# Interface replacements in a minibinder against 2-C-methyl-D-erythritol 2,4-cyclodiphosphate synthase

The target is bacterial 2-C-methyl-D-erythritol 2,4-cyclodiphosphate synthase.

Target sequence: MAVVKELPSHYRTGIGFDAHLFGPQRKLILGGVEIPYSQGLAGHSDGDVLLHAITDALLGALGLPDIGSQFPDSDSEYLNADSASLLRKIGKRVQTAGYHIANLDCIVVCDEPKLAPHATAIRSRIAGILGIETSRVGIKAKTTEGTFMAIPGKSITAFATVLLHQSQ

Starting minibinder: MGYESGIKLMESYLEAARKYNLNPALIYKIAYRQFKQYLKEGEITKEEFKELMKKVKKELKEIKKERKKR

Backbone model:
Amino acid sequence: MAVVKELPSHYRTGIGFDAHLFGPQRKLILGGVEIPYSQGLAGHSDGDVLLHAITDALLGALGLPDIGSQFPDSDSEYLNADSASLLRKIGKRVQTAGYHIANLDCIVVCDEPKLAPHATAIRSRIAGILGIETSRVGIKAKTTEGTFMAIPGKSITAFATVLLHQSQ
Amino acid sequence: MGYESGIKLMESYLEAARKYNLNPALIYKIAYRQFKQYLKEGEITKEEFKELMKKVKKELKEIKKERKKR
Repeated sequence: MAVVKELPSHYRTGIGFDAHLFGPQRKLILGGVEIPYSQGLAGHSDGDVLLHAITDALLGALGLPDIGSQFPDSDSEYLNADSASLLRKIGKRVQTAGYHIANLDCIVVCDEPKLAPHATAIRSRIAGILGIETSRVGIKAKTTEGTFMAIPGKSITAFATVLLHQSQ
Repeated sequence: MGYESGIKLMESYLEAARKYNLNPALIYKIAYRQFKQYLKEGEITKEEFKELMKKVKKELKEIKKERKKR
């Protein structure tokens, strides 16, 4: 009798998306980096739309439900966790599932503040949270010029993609 | 590894401060919060935290001097 053990896929991809409006008297945190600005993003957590998008991309690559489906409003344990801590947990889950992150690429749509001075720090921070090389993290900052991906001046939108490779 | 991340973060804040003429007091406060977070997470040591804040303070003094000469 031949019992064919189903092997995990060599590669898996995931995609993530998140967007939040600015709110008064909040810190602006993107990619785990506090950005000097007069406002921050509203939401239940620290409002880090970039880390949320990355977390959802990783969950999707594992074939798991998104953050909102796994951590409903009533789960106070996850409501108290910051976005970096959650991403660190999900990054460890990727490793336990038998994968490593081949690369991660992101788009942040943000009219103000300008993110260009912070791009390297954000890449480095995300890489540090996930335990990967900074060269595996891409980030592209865009404005709403000629697009509808964010409400001009009122919101920030983040997209993330990830490629996982089976660990040997 | 975390210390190099802290250096890149400091350089990011200083670049933004110069390019967009940001308030050095605001930059100091934000850097302090970020490095405190790195310390809490074990990304940097207590000695590395002190060193990074010393570097930030020194660089912000230079920015203030540069602005006074204008």

All structures here are computer models, and the effects on binding are predicted from them, not measured.

## I30N

I30N ranks worse than the starting design, which remains the parent, the best design so far. In the binder's second helix, Ile30 rests against target Glu34 and Pro36. With asparagine there, the binder cannot be placed reliably. A small polar amide is probably a poor cover for the nonpolar ring of a proline.

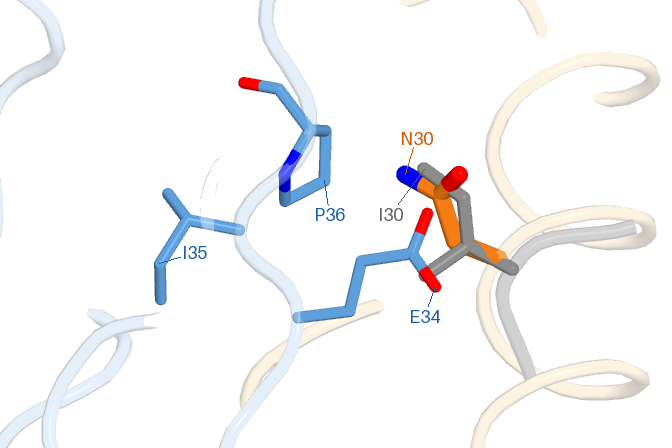
I30N, with the old side chain in gray, the new one in orange, and target Glu34, Ile35 and Pro36 in blue. Here and below, any dashes link polar atoms that lie close in one sampled model; the text goes by what most predictions agree on, which may be fewer bonds.

## S12M/Y13L

The calculation disfavors S12M/Y13L, a pair of replacements in the first helix. In the parent, Ser12 hydrogen-bonds to target His118 and the backbone of Pro117, while Tyr13 lies against target Val33 and Pro36 and hydrogen-bonds to the Glu34 backbone. Methionine and leucine lack the hydroxyl groups suited to such bonds, which may be why the variant has no well-defined binding mode.

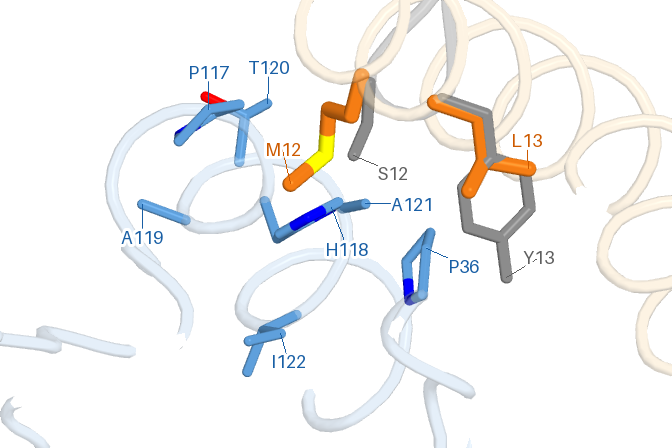
S12M/Y13L laid onto the parent's pose, near target Pro36, Pro117, His118 and Ala121.

## A16V/E41D

A16V/E41D ranks about level with the parent and is not kept. Binder Val16 retains alanine's contact with target Pro117 and also reaches His118. In the second helix, Asp41 preserves glutamate's salt bridges to target Arg88 and Arg125, without the close approach to negatively charged Asp82. However, binder Ser12 loses its bond to the Pro117 backbone, and Tyr20 comes away from target Lys114 and Pro117. The gains and losses plausibly cancel.

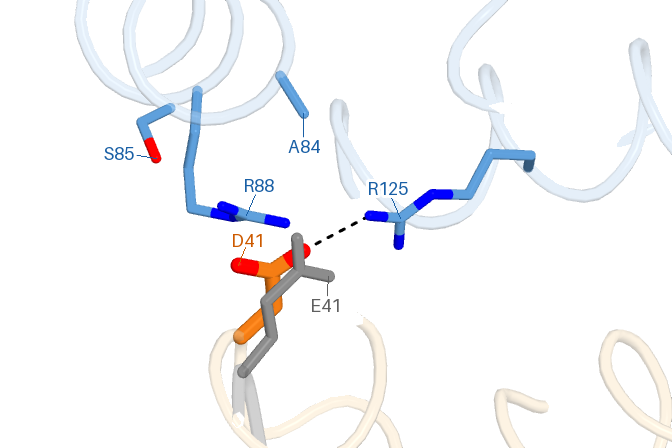
E41D beside target Ala84, Ser85, Arg88 and Arg125.

## S12Q/Y13I

With S12Q/Y13I the design ranks worse, and its position on the target becomes uncertain. Glutamine can still hydrogen-bond, but it may be too long to stand in for serine beside target Pro117 and His118. Isoleucine stays hydrophobic, yet its side chain cannot bond to the target's Glu34 backbone. Either replacement could be responsible.

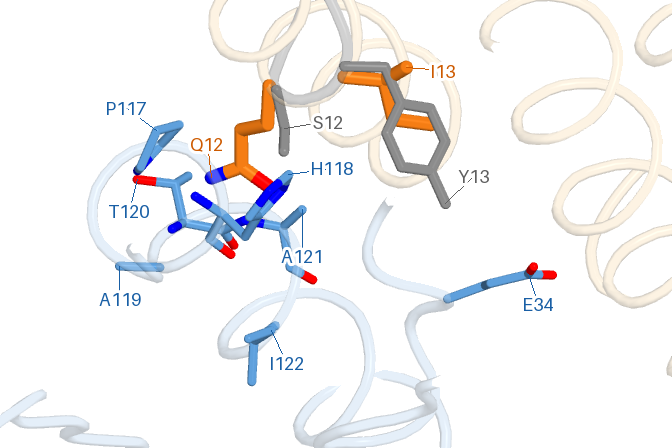
S12Q/Y13I superimposed on the parent's pose, with target Glu34, Pro117, His118 and Ala121.

## I27K

I27K is disfavored by the calculation. The parent's Ile27, in the second helix, is one of the hydrophobic side chains gathered around target Pro36. The variant yields no dependable model of the complex, but a likely cost is that lysine brings a charge into this nonpolar cluster, where it would have to shed water.

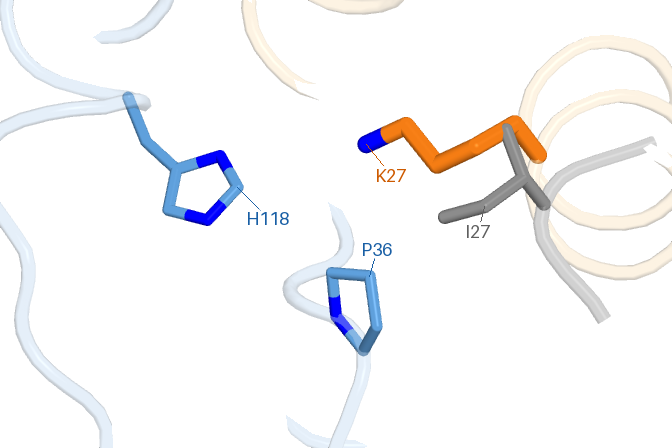
I27K with target Pro36 and His118.

## I30H/Q34K

The double replacement I30H/Q34K ranks worse than the parent. Both positions face one target loop: Ile30 covers Glu34 and Pro36, and binder Gln34 lies along target Val33 and Glu34, hydrogen-bonding to the latter's backbone. Although lysine might seem a natural partner for that glutamate, no convincing arrangement emerges. This stretch may depend more on nonpolar fit than on added charge.

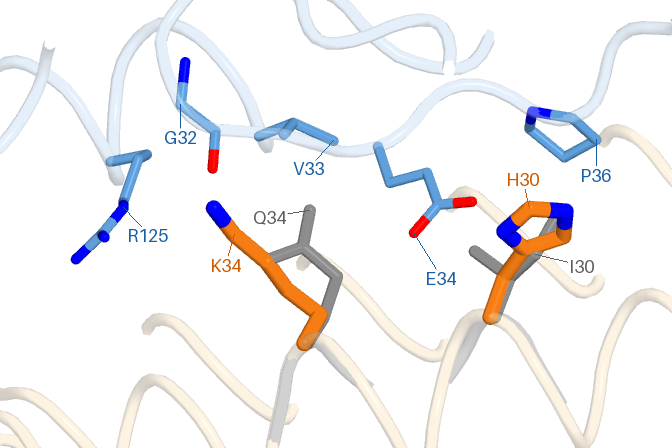
I30H/Q34K laid onto the parent's pose, near target Val33, Glu34, Pro36 and Arg125.

## I30K/Q34H

I30K/Q34H, the same residues in reverse order, is also disfavored. Lysine now replaces the isoleucine over target Pro36, and histidine replaces the glutamine along target Val33 and Glu34. The new contacts cannot be assigned with confidence. As with I30N, lost hydrophobic contact at position 30 is a reasonable explanation, though His34 may contribute.

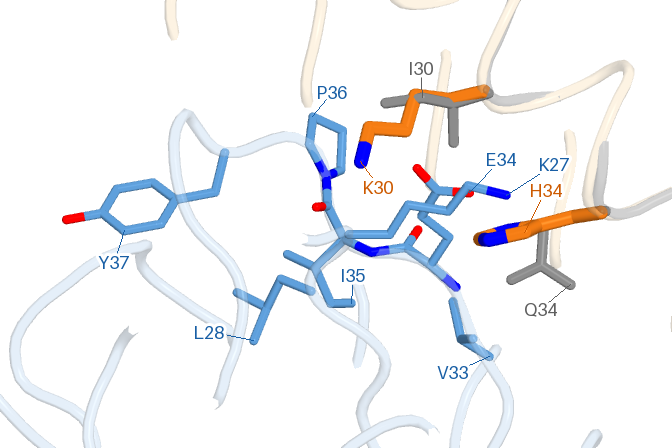
I30K/Q34H overlaid on the parent's pose, with target Lys27 and Val33 through Tyr37.

## S5N/S12T

The S5N/S12T variant ranks worse. Both serines make hydrogen bonds from the binder's first helix, Ser5 to target Ser124 and Ser12 to target His118 and the Pro117 backbone. Asparagine and threonine can form similar bonds, yet the binder no longer settles into a clear position. Their extra bulk may be awkward where the helices meet, at either site or both.

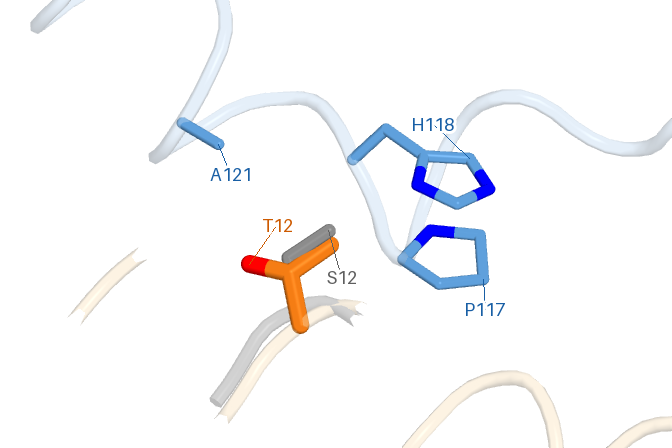
S12T beside target Pro117, His118 and Ala121.

## L9F/E41L

L9F/E41L is disfavored, so the starting design is still the parent. Binder Leu9 touches target Val33, and phenylalanine would need more room there. Leucine at position 41 removes a possible repulsion from target Asp82, but also gives up the charge that pairs with Arg88 and Arg125. The modelled complex is too uncertain to distinguish crowding from lost salt bridges.

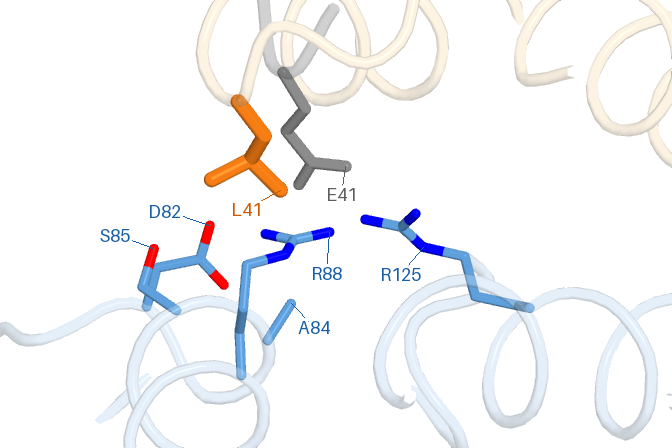
E41L among target Asp82, Ser85, Arg88 and Arg125.

## Y20E/Q34M

Y20E/Q34M ranks better and becomes the parent. Binder Met34 lies along target Val33 and Glu34 as glutamine did, without the backbone hydrogen bond. In the first helix, Glu20 makes no lasting contact where tyrosine leaned on target Lys114 and Pro117, and binder Ala16 also leaves Pro117.

The contact changes are losses, so they do not readily explain the gain. Methionine's flexible, nonpolar chain may suit the surface around Val33, but neither replacement is tested alone.

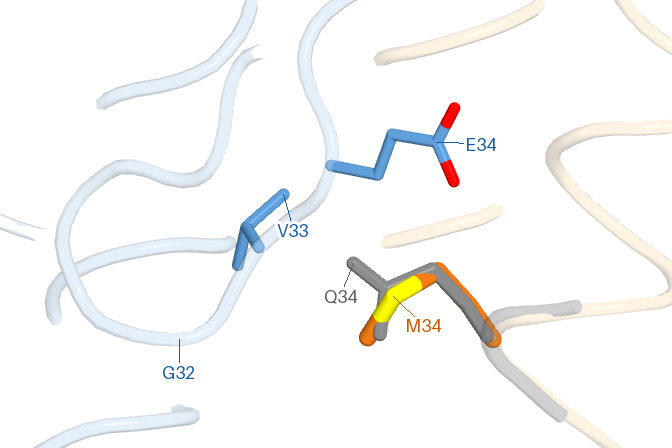
Q34M against target Gly32, Val33 and Glu34.

## S12V/I30L

Against the new parent, S12V/I30L ranks far worse. Valine cannot make the hydrogen bond that Ser12 still forms with target His118. Leucine keeps position 30 hydrophobic but branches differently, which could alter its fit on target Glu34 and Pro36. No trustworthy binding geometry is found. Every replacement of Ser12 so far has accompanied a drop, suggesting that a small hydroxyl-bearing residue matters, though always with a second change present.

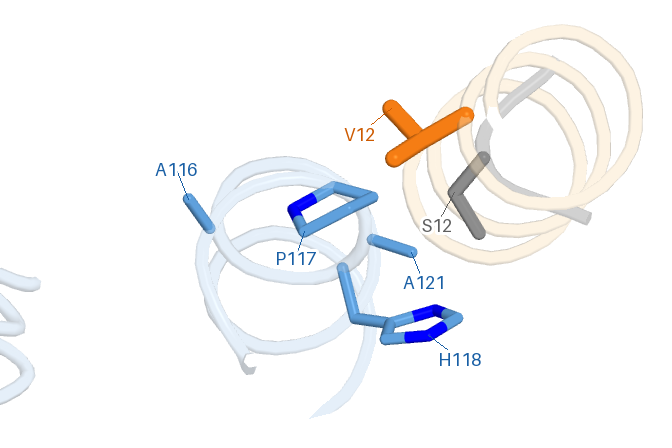
S12V laid onto the parent's pose, near target Pro117, His118 and Ala121.

## M34N/E41D

The calculation strongly disfavors M34N/E41D. Both side chains become shorter, one facing target Val33 and Glu34, the other Arg88 and Arg125, and the binder's placement is left unresolved. Since Asp41 kept its salt bridges in A16V/E41D, suspicion falls on Asn34, which may be too short and polar to cover the surface that methionine does. Aspartate could, however, behave differently in this parent.

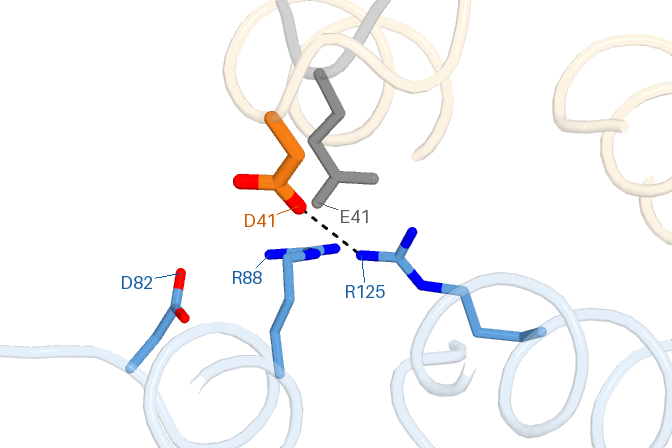
E41D with target Asp82, Arg88 and Arg125.

## R33H

R33H on its own ranks far worse. From the binder's second helix, Arg33 forms a salt bridge with target Glu34 and runs alongside target Lys27, despite their like charges. Histidine is shorter and mostly neutral, and the variant has no clear docking position. Arginine's reach and charge appear to be worth much more than any relief from repulsion by Lys27.

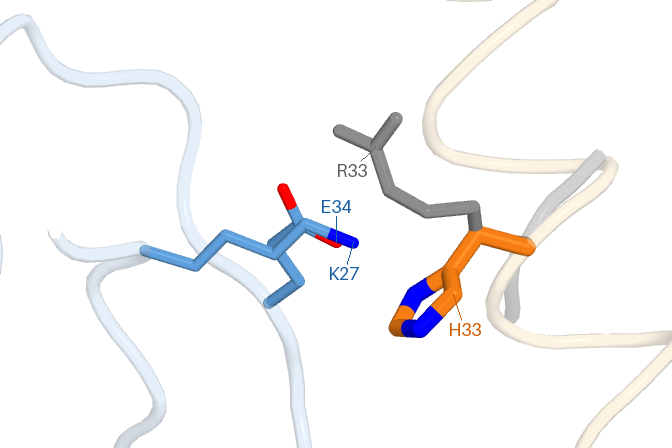
R33H beside target Lys27 and Glu34.

## E15I

E15I is favored by the calculation and is carried forward. In the parent's first helix, Glu15 only grazes target Pro117, whereas isoleucine sits against it. The likely benefit is that a nonpolar side chain can cover the proline ring without the cost of drawing a carboxylate away from water.

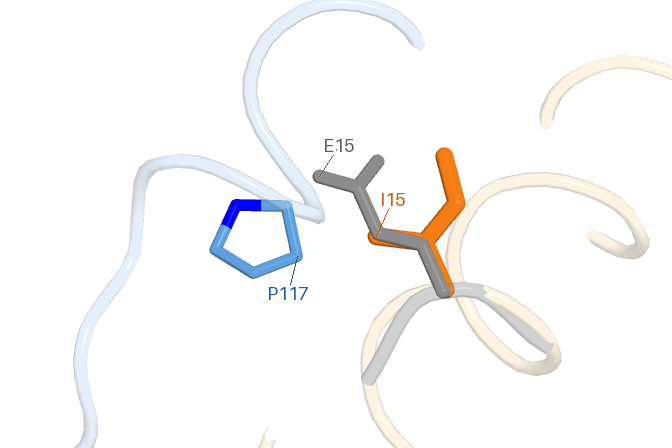
E15I next to target Pro117.

## K8I/L26Y

K8I/L26Y ranks better, and both replacements join the parent. In the first helix, Ile8 keeps lysine's contact with target Thr120 and extends to Ala121, which binder Leu9 ceases to touch. In the second helix, Leu26 had no persistent partner on the target, but Tyr26 reaches Pro36 and hydrogen-bonds to the backbone of target Tyr37. Both changes add nonpolar contact, and either or both could account for the gain.

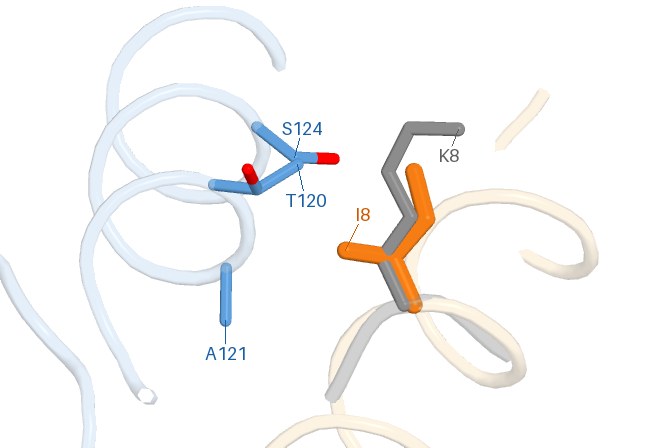
K8I with target Thr120, Ala121 and Ser124.

## K19Q

K19Q leaves the ranking essentially unchanged, and the parent keeps its lysine. Binder Lys19 does not consistently engage the target, and glutamine merely brushes target Pro117. Exchanging one long polar side chain for another at the rim seems to matter little.

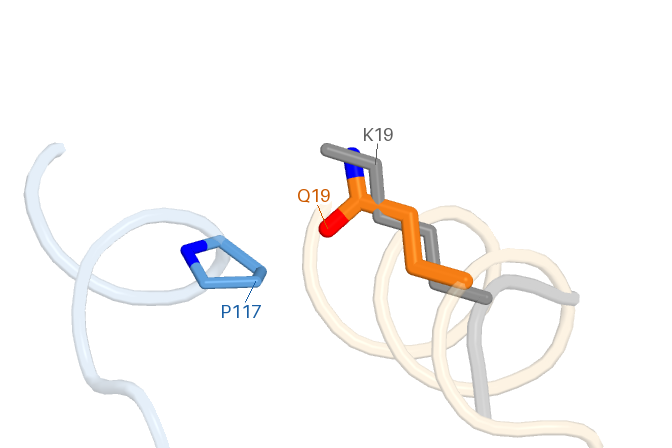
K19Q near target Pro117.

## I30V/K69R

The calculation neither favors nor disfavors I30V/K69R, so it is not adopted. Binder Val30 keeps the contact with target Glu34 but no longer reaches Pro36. Position 69, in the third helix, has no stable contact as either lysine or arginine. Valine may be tolerated because it shares isoleucine's nonpolar, beta-branched character, and perhaps because binder Tyr26 now helps to cover Pro36.

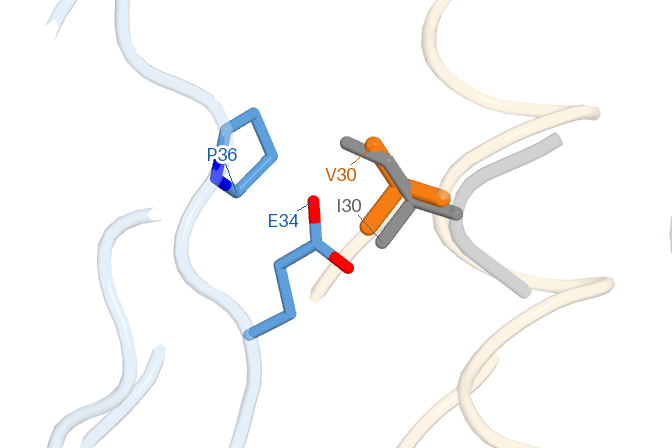
I30V beside target Glu34 and Pro36.

## E41Y

E41Y ranks worse, and the parent stands. The tyrosine hydrogen-bonds to target Asp82 and lies against Asp82, Ser85 and Arg88, but glutamate's salt bridges to Arg88 and Arg125 are gone. Target Arg125 instead gains a hydrogen bond from binder Gln37 and a salt bridge with binder Glu43. These new contacts apparently do not make up for a carboxylate placed between the arginines.

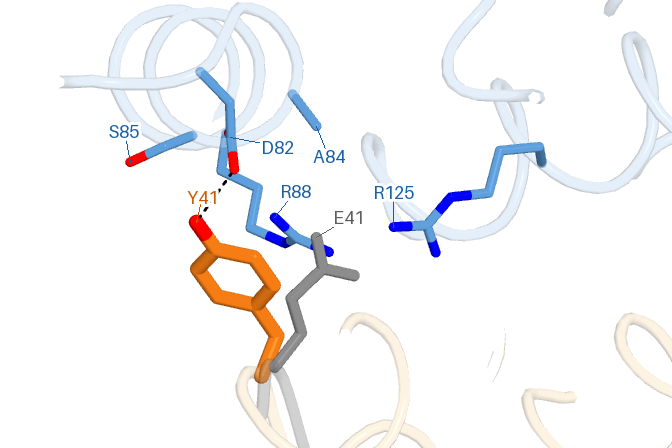
E41Y among target Asp82, Ser85, Arg88 and Arg125.

## The final design: K8I/E15I/Y20E/L26Y/Q34M

The best design overall carries K8I/E15I/Y20E/L26Y/Q34M. It ranks far better than the starting design, and its interface is predicted with confidence.

Final sequence: MGYESGIILMESYLIAARKENLNPAYIYKIAYRMFKQYLKEGEITKEEFKELMKKVKKELKEIKKERKKR

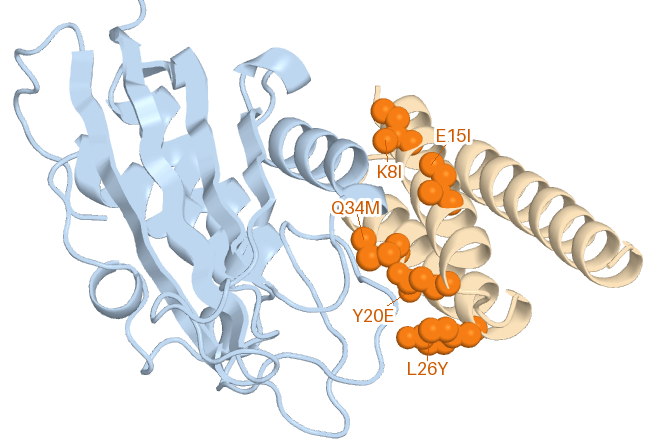
The final complex, with the target in pale blue, the binder in pale orange and the side chains that differ from the start as orange spheres.

## What the predictions favor against this target

The predictions favor a hydrophobic cover over the target loop from Val33 to Tyr37. Binder Tyr13, Leu22, Tyr26, Ile27 and Ile30 surround Pro36, while Leu9 and Met34 meet Val33. The tyrosines also hydrogen-bond to the loop's backbone. Position 30 does best with isoleucine or valine.

Along the target helix from Pro117 to Ser124, the calculation prefers isoleucine at binder position 15 and, together with Tyr26, at position 8. Small serines are favored at positions 5 and 12, though that evidence comes only from paired replacements. Neither Ser12 nor Ile15 is among the final model's steady contacts, so their structural roles are less certain.

Charge is favored where it has a partner: binder Arg33 with target Glu34, and an acidic residue at position 41 with target Arg88 and Arg125. The predictions argue against trading these salt bridges for neutral side chains, even ones that make new contacts. They also argue against polar or charged residues at positions 27 and 30 and, more tentatively, against enlarging Ser12 or replacing Tyr13 with an aliphatic residue.